Student: A glutamine on one helix stands out at this site, with several binder residues gathered around it. The target is a putative bacterial glycosyltransferase, and the binder is an 87-residue minibinder.

Target sequence: MLPGRLCHADFFTARSAFFLISIHTMNLEPTGERMIVEHYHSSLEDYVIYVMHIATYNFAEQFTTGKRVLDYGCGSGYGSARISKTAAHVHAVDVADDAIAYASQHYAADNLDFHCCPPDSRLPFPDQSFDTVLSFQVFEHIQETAHYLSEIHRVLAPGGHLLLVTPDRSTRLLPFQSPWNRWHIREYSTNSLRRTLSRTFTDVQIQHMSGRQDVIGIELRRCAKVKWITLPFTLPFIPRFLRVKLLNVLHALRSKHQSSGPSQQFSFDESHITIAPNVQPSLNLVAVVRK

Starting binder: MEKKLIKPKSLEIELEGGYYVVESEVYFVNEENGVYLYLVEIKLNDGSENKFYVKKVDGKLYGAKSRYFYTKDKEPVYAKIKLKLPD

Modelled complex:
């Protein structure tokens, strides 16, 4: 497979189906990494993830209201649609054509546009087009981080903000452990994220996502359980291709036993999530970066 | 999901920088609860190919006003779009 091969014929021909198969290991499955609204009430663990995502977009409103916004990695489009209610304009981008088709089908506003952009491509926007760029649950999937950050820097106007949210490895992994999420290339600590972002940006402030103990405990216990169950397959000397294969098998077996019941009502919501400096225990890192 | 080629009443695309459309196709993709989804595929005079989705709800189109396309060199070019779909 030739990365960076021109996307014209390959996306509009039979080779497009073959190309999609070739990038499957980086693809976000609808139930794993892409938020699909119908799944958020099927289990307590899924609902906590949904609540954290909503809290992320609520936090973002202070940076998106009245602004030109890029939602880089929009998935199903739910968050882009949410912020479009108060933003001046939202451009929402994802690599997955099926995600963009879904988003386009289910969300619309006069100030909201969805774009499918090939992986590792230059963003289809001029320099300094945006006041705010959102990168929510994307950075852990990025192989070429220098290129990714340079494109964000290019499209941001002077004084503009990058809001970047990514899992906090400190509560998910042992120090030597590779990610147990088969879609994550790497996970960051506060220090490693600051170091990585500081190669491109000079004003980097990192906050943390925590919340009410009974709410965040659901996710903490899930991660702790998975951390130990997957430890034999997530040692640093194991090649990624083997780790992913083994994790795919474990994931398939576990999802077979999960019951997806009718919608449930839960006793908490996004107001029980806290985003602030130095709050612990931290589920996600929340970087507020100024150009 | 299999898309179906359709013929729009009109499709006009104006581009900056000496670019213009040499081929265009419009597809019906899906309908759910009165929400219609279309896919527009275009080829520019430099040989580059682009696509975008258009949504129709209650006779109003979304995503069919303006956007950036990629040129062959992966540079953005601004496009103004006027699309009219058949009844």
């Amino acid at each position: 497979m030739l990365p960076g091969r021109l996307c014209h014929a390959d996306f509009f021909t039979a080779r497009s189906a073959f190309f999609l198969i070739s990038i499957h290991t980086m693809n976000l499955e609808p139930t794993g990494e892409r938020m699909i609204v119908e799944h958020y009430h099927s289990s307590l663990e899924d609902y906590v993830i949904y609540v954290m995502h909503i809290a992320t977009y609520n936090f973002a409103e202070q940076f998106t209201t009245g602004k030109r916004v890029l939602d880089y990695g929009c998935g199903s489009g739910y968050g882009s649609a949410r912020i479009s209610k108060t933003a001046a304009h939202v451009h929402a981008v994802d690599v997955a054509d099926d995600a963009i088709a879904y988003a386009s089908q289910h969300y619309a506003a006069d100030n909201l546009d969805f774009h499918c952009c090939p992986p590792d491509s230059r963003l289809p926007f001029p320099d300094q087009s945006f006041d705010t760029v959102l990168s929510f649950q994307v950075f852990e999937h990025i192989q070429e981080t220098a290129h990714y950050l340079s494109e964000i820097h290019r499209v941001l106007a002077p004084g503009g903000h990058l809001l970047l949210v990514t899992p906090d490895r400190s509560t998910r992994l042992l120090p030597f452990q590779s990610p147990w999420n088969r879609w994550h290339i790497r996970e960051y600590s506060t220090n490693s994220l600051r170091r990585t972002l500081s190669r491109t940006f000079t004003d980097v402030q990192i906050q943390h996502m925590s919340g009410r103990q009974d709410v965040i405990g659901i996710e903490l216990r899930r991660c702790a359980k998975v951390k130990w169950i997957t430890l034999p397959f997530t040692l640093p000397f194991i090649p990624r291709f083997l780790r992913v294969k083994l994790l795919n098998v474990l994931h398939a077996l576990r999802s077979k036993h999960q019951s997806s019941g009718p919608s449930q009502q839960f006793s908490f919501d996004e107001s029980h999530i806290t985003i602030a400096p130095n709050v612990q225990p931290s589920l996600n890192l929340v970087a507020v970066v100024r150009k | 999901m299999e898309k179906k080629l359709i013929k729009p009443k009109s499709l006009e695309i104006e581009l900056e920088g000496g670019y213009y459309v040499v081929e265009s196709e419009v597809y019906f993709v899906n309908e759910e609860n009165g929400v219609y989804l279309y896919l527009v595929e275009i080829k520019l005079n430099d040989g580059s190919e682009n696509k975008f989705y258009v949504k129709k709800v209650d006779g109003k189109l979304y995503g069919a006003k303006s956007r950036y396309f990629y040129t062959k060199d992966k540079e953005p070019v601004y496009a103004k779009i006027k699309l009219k779909l058949p009844d």

How do they meet?

Tutor: Every structure and binding effect here is a computed prediction, and none is an experimental measurement. That glutamine is target Q105, contacted by binder N30, V35, L37 and K55. Binder Y53 lies along the same helix, and K51 pairs with its D97. Further across the binder's strands, Y68, Y70 and P76 meet the target loop spanning R122 to P126.

Student: What do E32F and E75L do in the first trial?

Tutor: They are predicted to impair binding severely. Binder E32, on strand 2, only grazes target Q105 and H106, while E75, on strand 7, forms a salt bridge with target R122. The variant has no reliable placement. Leucine cannot keep that charge pair, which may contribute.

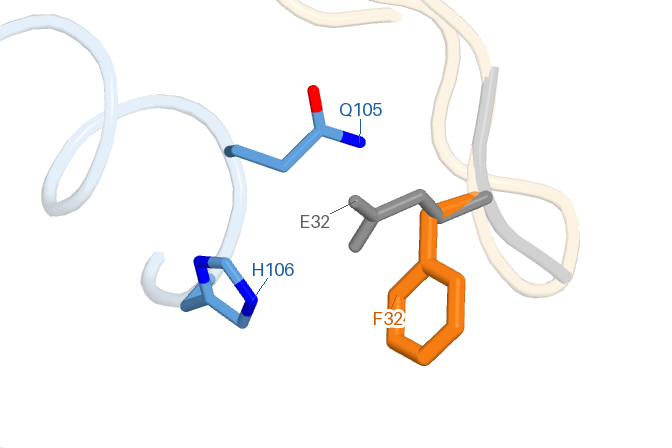
E32F, overlaid on the earlier pose near target Q105 and H106, with the old side chain gray, the new one orange and target residues blue. Dashes in these pictures mark polar contacts in a single prediction; some don't hold up in repeat predictions, and the text doesn't count them.

Student: What about E41R with Y53P?

Tutor: The modelled interface deteriorates sharply. Binder E41 has no lasting contact, but Y53, on strand 4, hydrogen-bonds to target D97 and rests against I100, A101 and S104. Proline removes both ring and hydroxyl and suits strands poorly, a plausible reason why no convincing complex emerges.

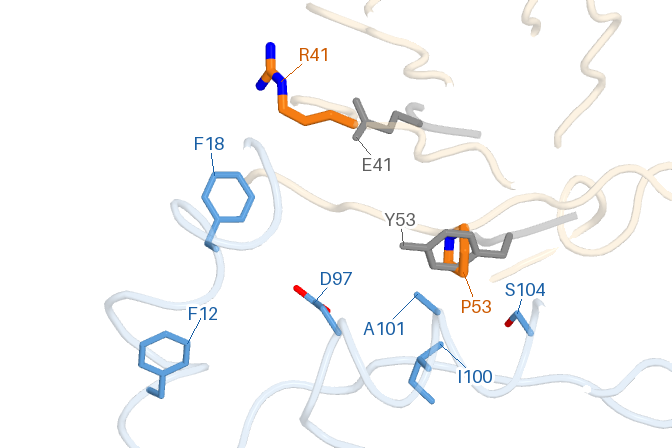
Y53P and E41R, with target residues including D97, I100, A101 and S104.

Student: And E49Y, K56E and D73S?

Tutor: These are predicted to improve binding, giving the best design so far. Positions 49 and 56 on strand 4 and 73 in a loop make no steady target contact before or after. Binder E32 gains a hydrogen bond to target H106, but the contacts do not reveal how these substitutions help.

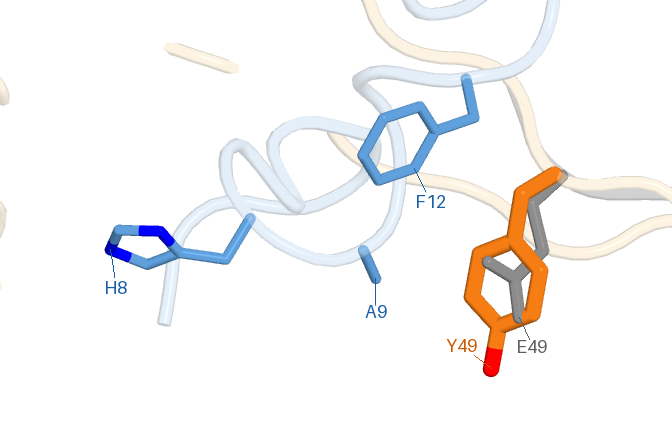
E49Y beside target H8, A9 and F12.

Student: Building on that, how do Y53R and Y68W fare?

Tutor: The variant is expected to be a far weaker binder. Arginine replaces the flat ring lying along the target helix, and tryptophan enlarges a strand 6 residue that meets target P124, F125 and P126. Either could spoil the fit, and with the placement uncertain, no new contacts can be described.

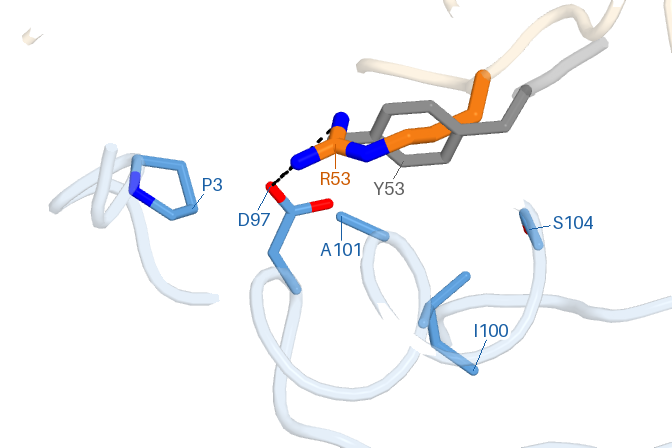
Y53R, with target residues including D97, I100, A101 and S104.

Student: The next trial pairs K55H with Y70W.

Tutor: That pair is predicted to be very harmful. Binder K55, on strand 4, hydrogen-bonds to the backbone of target Q105, which histidine may be too short to reach. Y70, on strand 6, hydrogen-bonds to target S121 and the R122 backbone, and tryptophan is bulkier and lacks its hydroxyl. No dependable arrangement results.

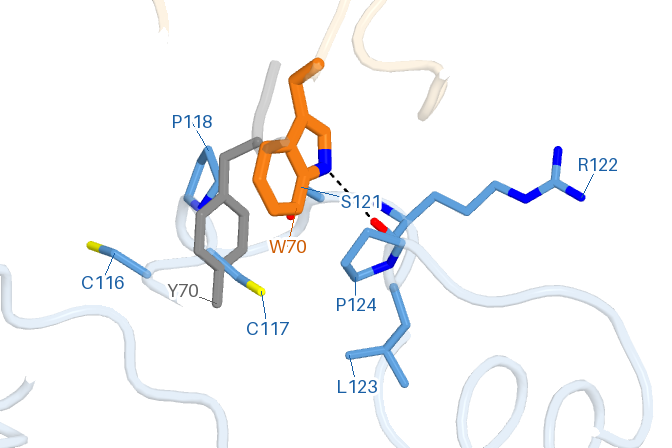
Y70W, with target residues including P118, S121, R122 and P124.

Student: What happens with Y70L and K74G?

Tutor: The modelled interface improves, and both are carried forward. Leucine gives up the tyrosine's hydrogen bonds and keeps only nonpolar contact with target P124. On strand 7, binder K74 merely brushes target R122, whereas G74 hydrogen-bonds to it through the backbone. Binder R67 and Y68 lose packing against target H115 and F125, respectively. Glycine's flexibility may allow a fit that offsets these losses, but neither substitution is tested alone.

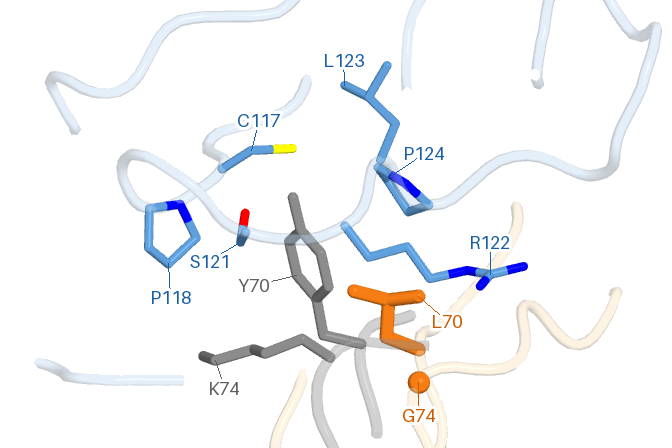
Y70L and K74G, with target residues including S121, R122 and P124.

Student: And I42V, T71S and Y78L?

Tutor: They are predicted to be harmless but bring no gain, so they are not kept. These positions, on strands 3, 6 and 7, have no persistent target contact in either version, which fits an unchanged result.

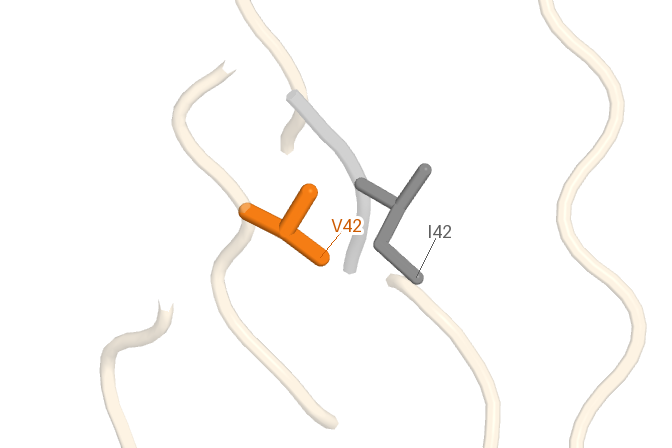
I42V, with no target residue near enough to draw.

Student: How about L37V, K65H and R67P?

Tutor: They are predicted to diminish binding greatly. Binder L37, on strand 3, nestles against target A101, S104 and Q105, while loop residue K65 only skims target D110. R67, on strand 6, hydrogen-bonds to target H115 and the F114 backbone. Valine shortens the first side chain and proline cannot donate those bonds, so either may explain why the binder cannot be placed reliably.

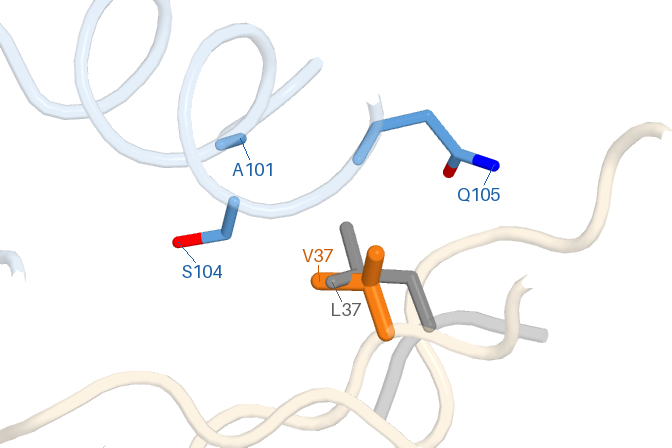
L37V beside target A101, S104 and Q105.

Student: What follows from N30L, Y62M and Y68L?

Tutor: A much weaker binder is expected. N30, on strand 2, hydrogen-bonds to target Q105, which a leucine side chain cannot do. Binder Y62, on strand 5, covers target A108 and A109, and Y68 meets target P126. Their replacements may cover these nonpolar surfaces less well, though there is no trustworthy complex to inspect.

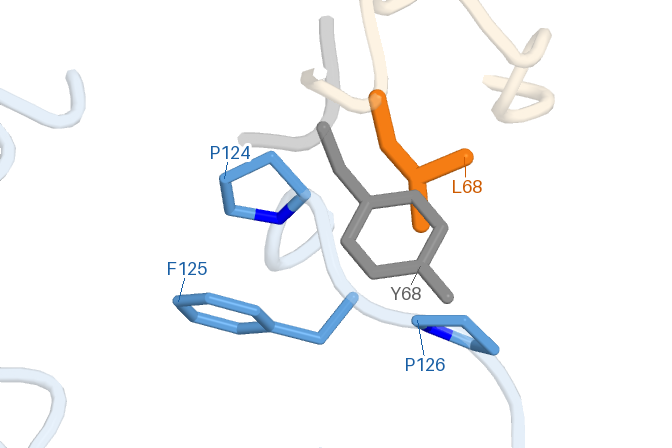
Y68L beside target P124, F125 and P126.

Student: And N30L together with L37H and P76H?

Tutor: This too is predicted to impair binding severely. Besides removing the amide that meets target Q105, it puts polar rings where binder L37 touches the helix and where P76, on strand 7, touches target F125 and P126. Those spots may prefer nonpolar partners, but the variant's placement is unresolved.

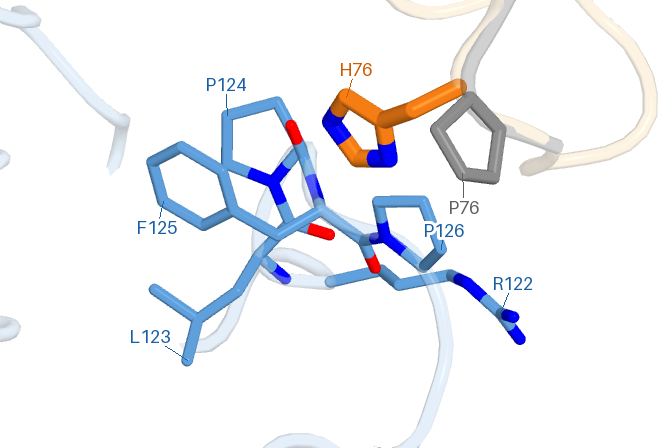
P76H, overlaid on the earlier pose beside target R122 through P126.

Student: What do E32D and N33K change?

Tutor: Predicted binding stays about level, and the best design so far stands. Binder E32 now only grazes target Q105 and H106, and the shorter aspartate grazes just Q105. Loop residue N33 has a faint contact with target P30 that lysine lacks. Such marginal contacts seem to matter little.

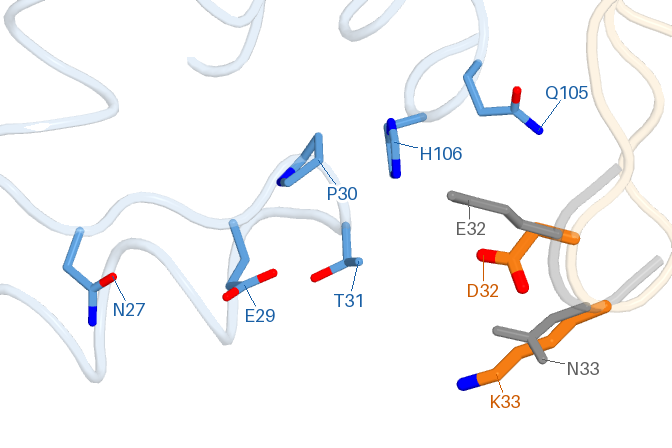
E32D and N33K, with target residues including P30, Q105 and H106.

Student: How does the trial with L37F, K55A and S66A go?

Tutor: The modelled interface deteriorates. Phenylalanine meets the same helix residues as leucine, but A55 only brushes target S104, losing lysine's hold on Q105 and A108. Binder V35 also loses its backbone hydrogen bond to target Q105, and position 66 its light touch on target D113. A looser grip around the glutamine is a reasonable inference.

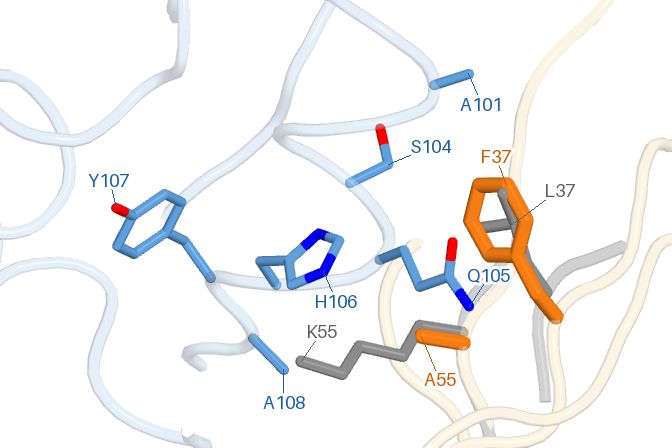
L37F and K55A, with target residues including A101, S104, Q105 and A108.

Student: What about N30K, T71N and P76S?

Tutor: Together they are predicted to be harmful. Binder K30 leans on target Q105 without asparagine's hydrogen bond, and position 71 still has no steady contact. S76 stays against target F125 and P126 and adds a hydrogen bond to the F125 backbone, but the binder shifts. A new bond need not mean a better overall fit.

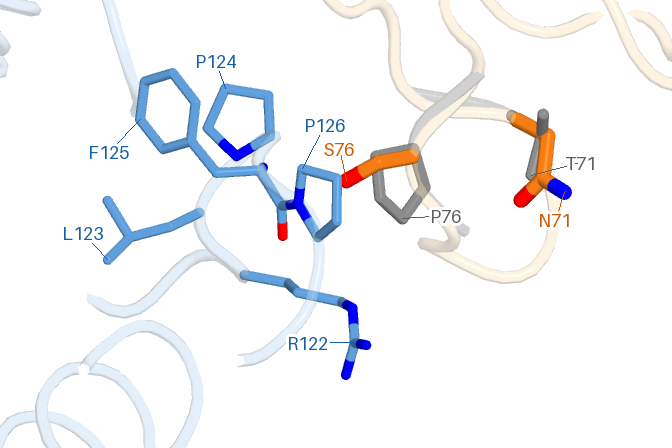
P76S and T71N near target R122 through P126.

Student: And S66A with P76Y?

Tutor: These are predicted to diminish binding sharply. A66 again loses a slight contact with target D113. Y76 spreads across target R122 through F125, hydrogen-bonding to R122 and the L123 backbone. Meanwhile binder L70 leaves target P124, and G74 loses its bond to target R122. The large ring may make its contacts by displacing its neighbours.

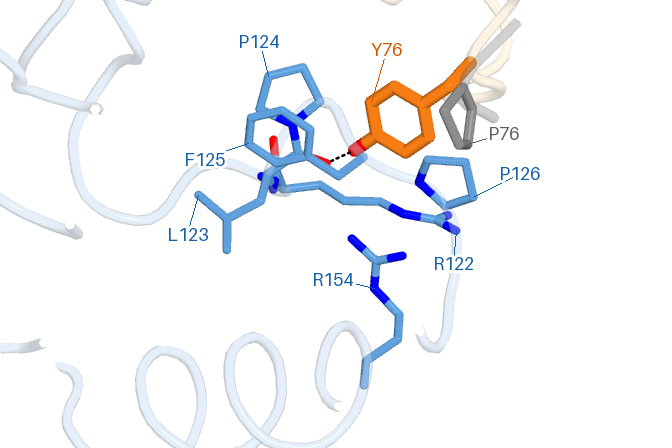
P76Y with target R122 through P126 and R154.

Student: What comes of L37K and L70A?

Tutor: The variant is expected to be a far weaker binder. Lysine brings a charge to leucine's place against target A101, S104 and Q105, and alanine may be too small to reach target P124. Nonpolar packing could suffer on both patches, and no credible bound arrangement appears.

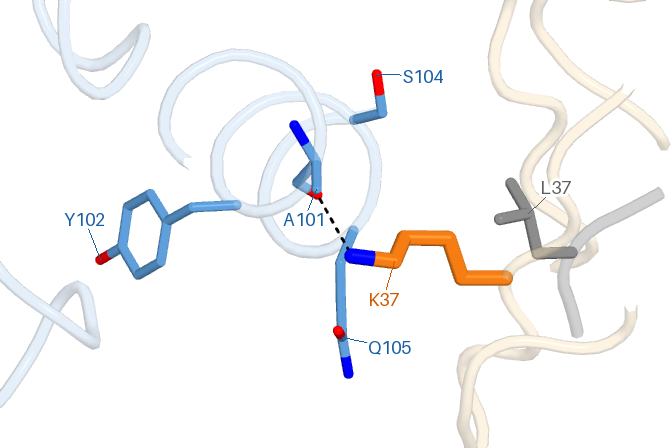
L37K beside target A101, Y102, S104 and Q105.

Student: How about M1F, Y49L and R67I?

Tutor: They are predicted to impair binding. Binder positions 1 and 49 make no lasting target contact either way. I67 rests against target H115 but loses arginine's hydrogen bonds to it and to the F114 backbone. That loss is a plausible cause, though not isolated, and binder N30's added packing on target Q105 does not compensate.

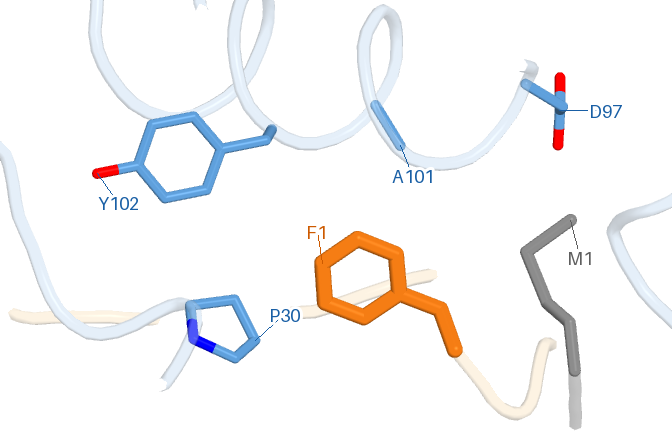
M1F with target P30, D97, A101 and Y102.

Student: And K51R with K55R?

Tutor: This pair is predicted to boost binding and is kept. On strand 4, R51 preserves the salt bridge to target D97. R55 keeps the hydrogen bond to the target Q105 backbone and the contact with A108, though it no longer packs against Q105. Arginine's broad charged group may offer better geometry, but the contacts alone do not explain the gain.

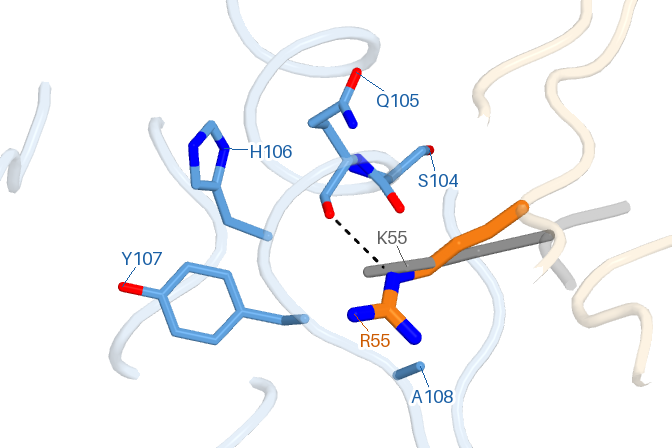
K55R beside target S104 through A108.

Student: Which design is best overall?

Tutor: That one, which is expected to be a far stronger binder than the start and has a confidently modelled interface. It carries E49Y, K51R, K55R, K56E, Y70L, D73S and K74G.

Final binder: MEKKLIKPKSLEIELEGGYYVVESEVYFVNEENGVYLYLVEIKLNDGSYNRFYVREVDGKLYGAKSRYFLTKSGEPVYAKIKLKLPD

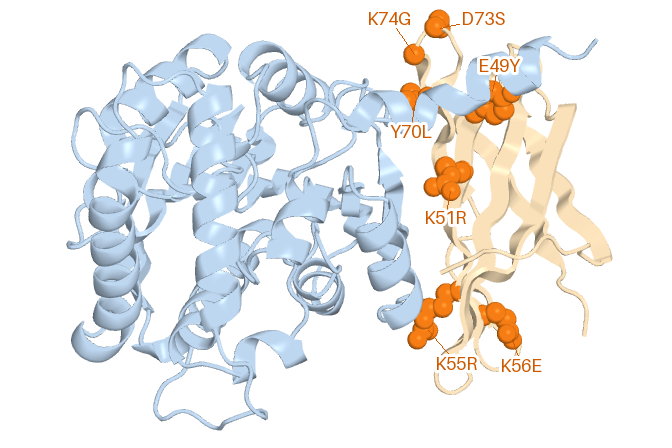
The final complex, with the target pale blue, the binder pale orange and side chains that differ from the start as orange spheres.

Student: So what does this target want from a binder?

Tutor: The substitutions come in groups, so preferences at single positions are inferred. Along the target helix, the predictions favor leucine at binder position 37, tyrosine at 53, and hydrogen bonds to target Q105 from N30 and the V35 backbone. They favor long, positive side chains at 51 and 55, with paired arginines doing best, to reach target D97 and the Q105 backbone.

Elsewhere, the favored design keeps binder K60 and E75 paired with target D110 and R122, Y62 over target A108 and A109, and R67 hydrogen-bonded to target F114 and H115. At the target's R122 to P126 loop, it uses binder Y68, a compact P76, and L70 together with G74.

The predictions disfavor combinations that put proline at binder position 53 or 67, polar side chains at 37, large aromatic rings at 76, or shorter side chains at 55. Above all, they favor keeping the helix and the loop engaged together over adding contacts at a neighbour's expense.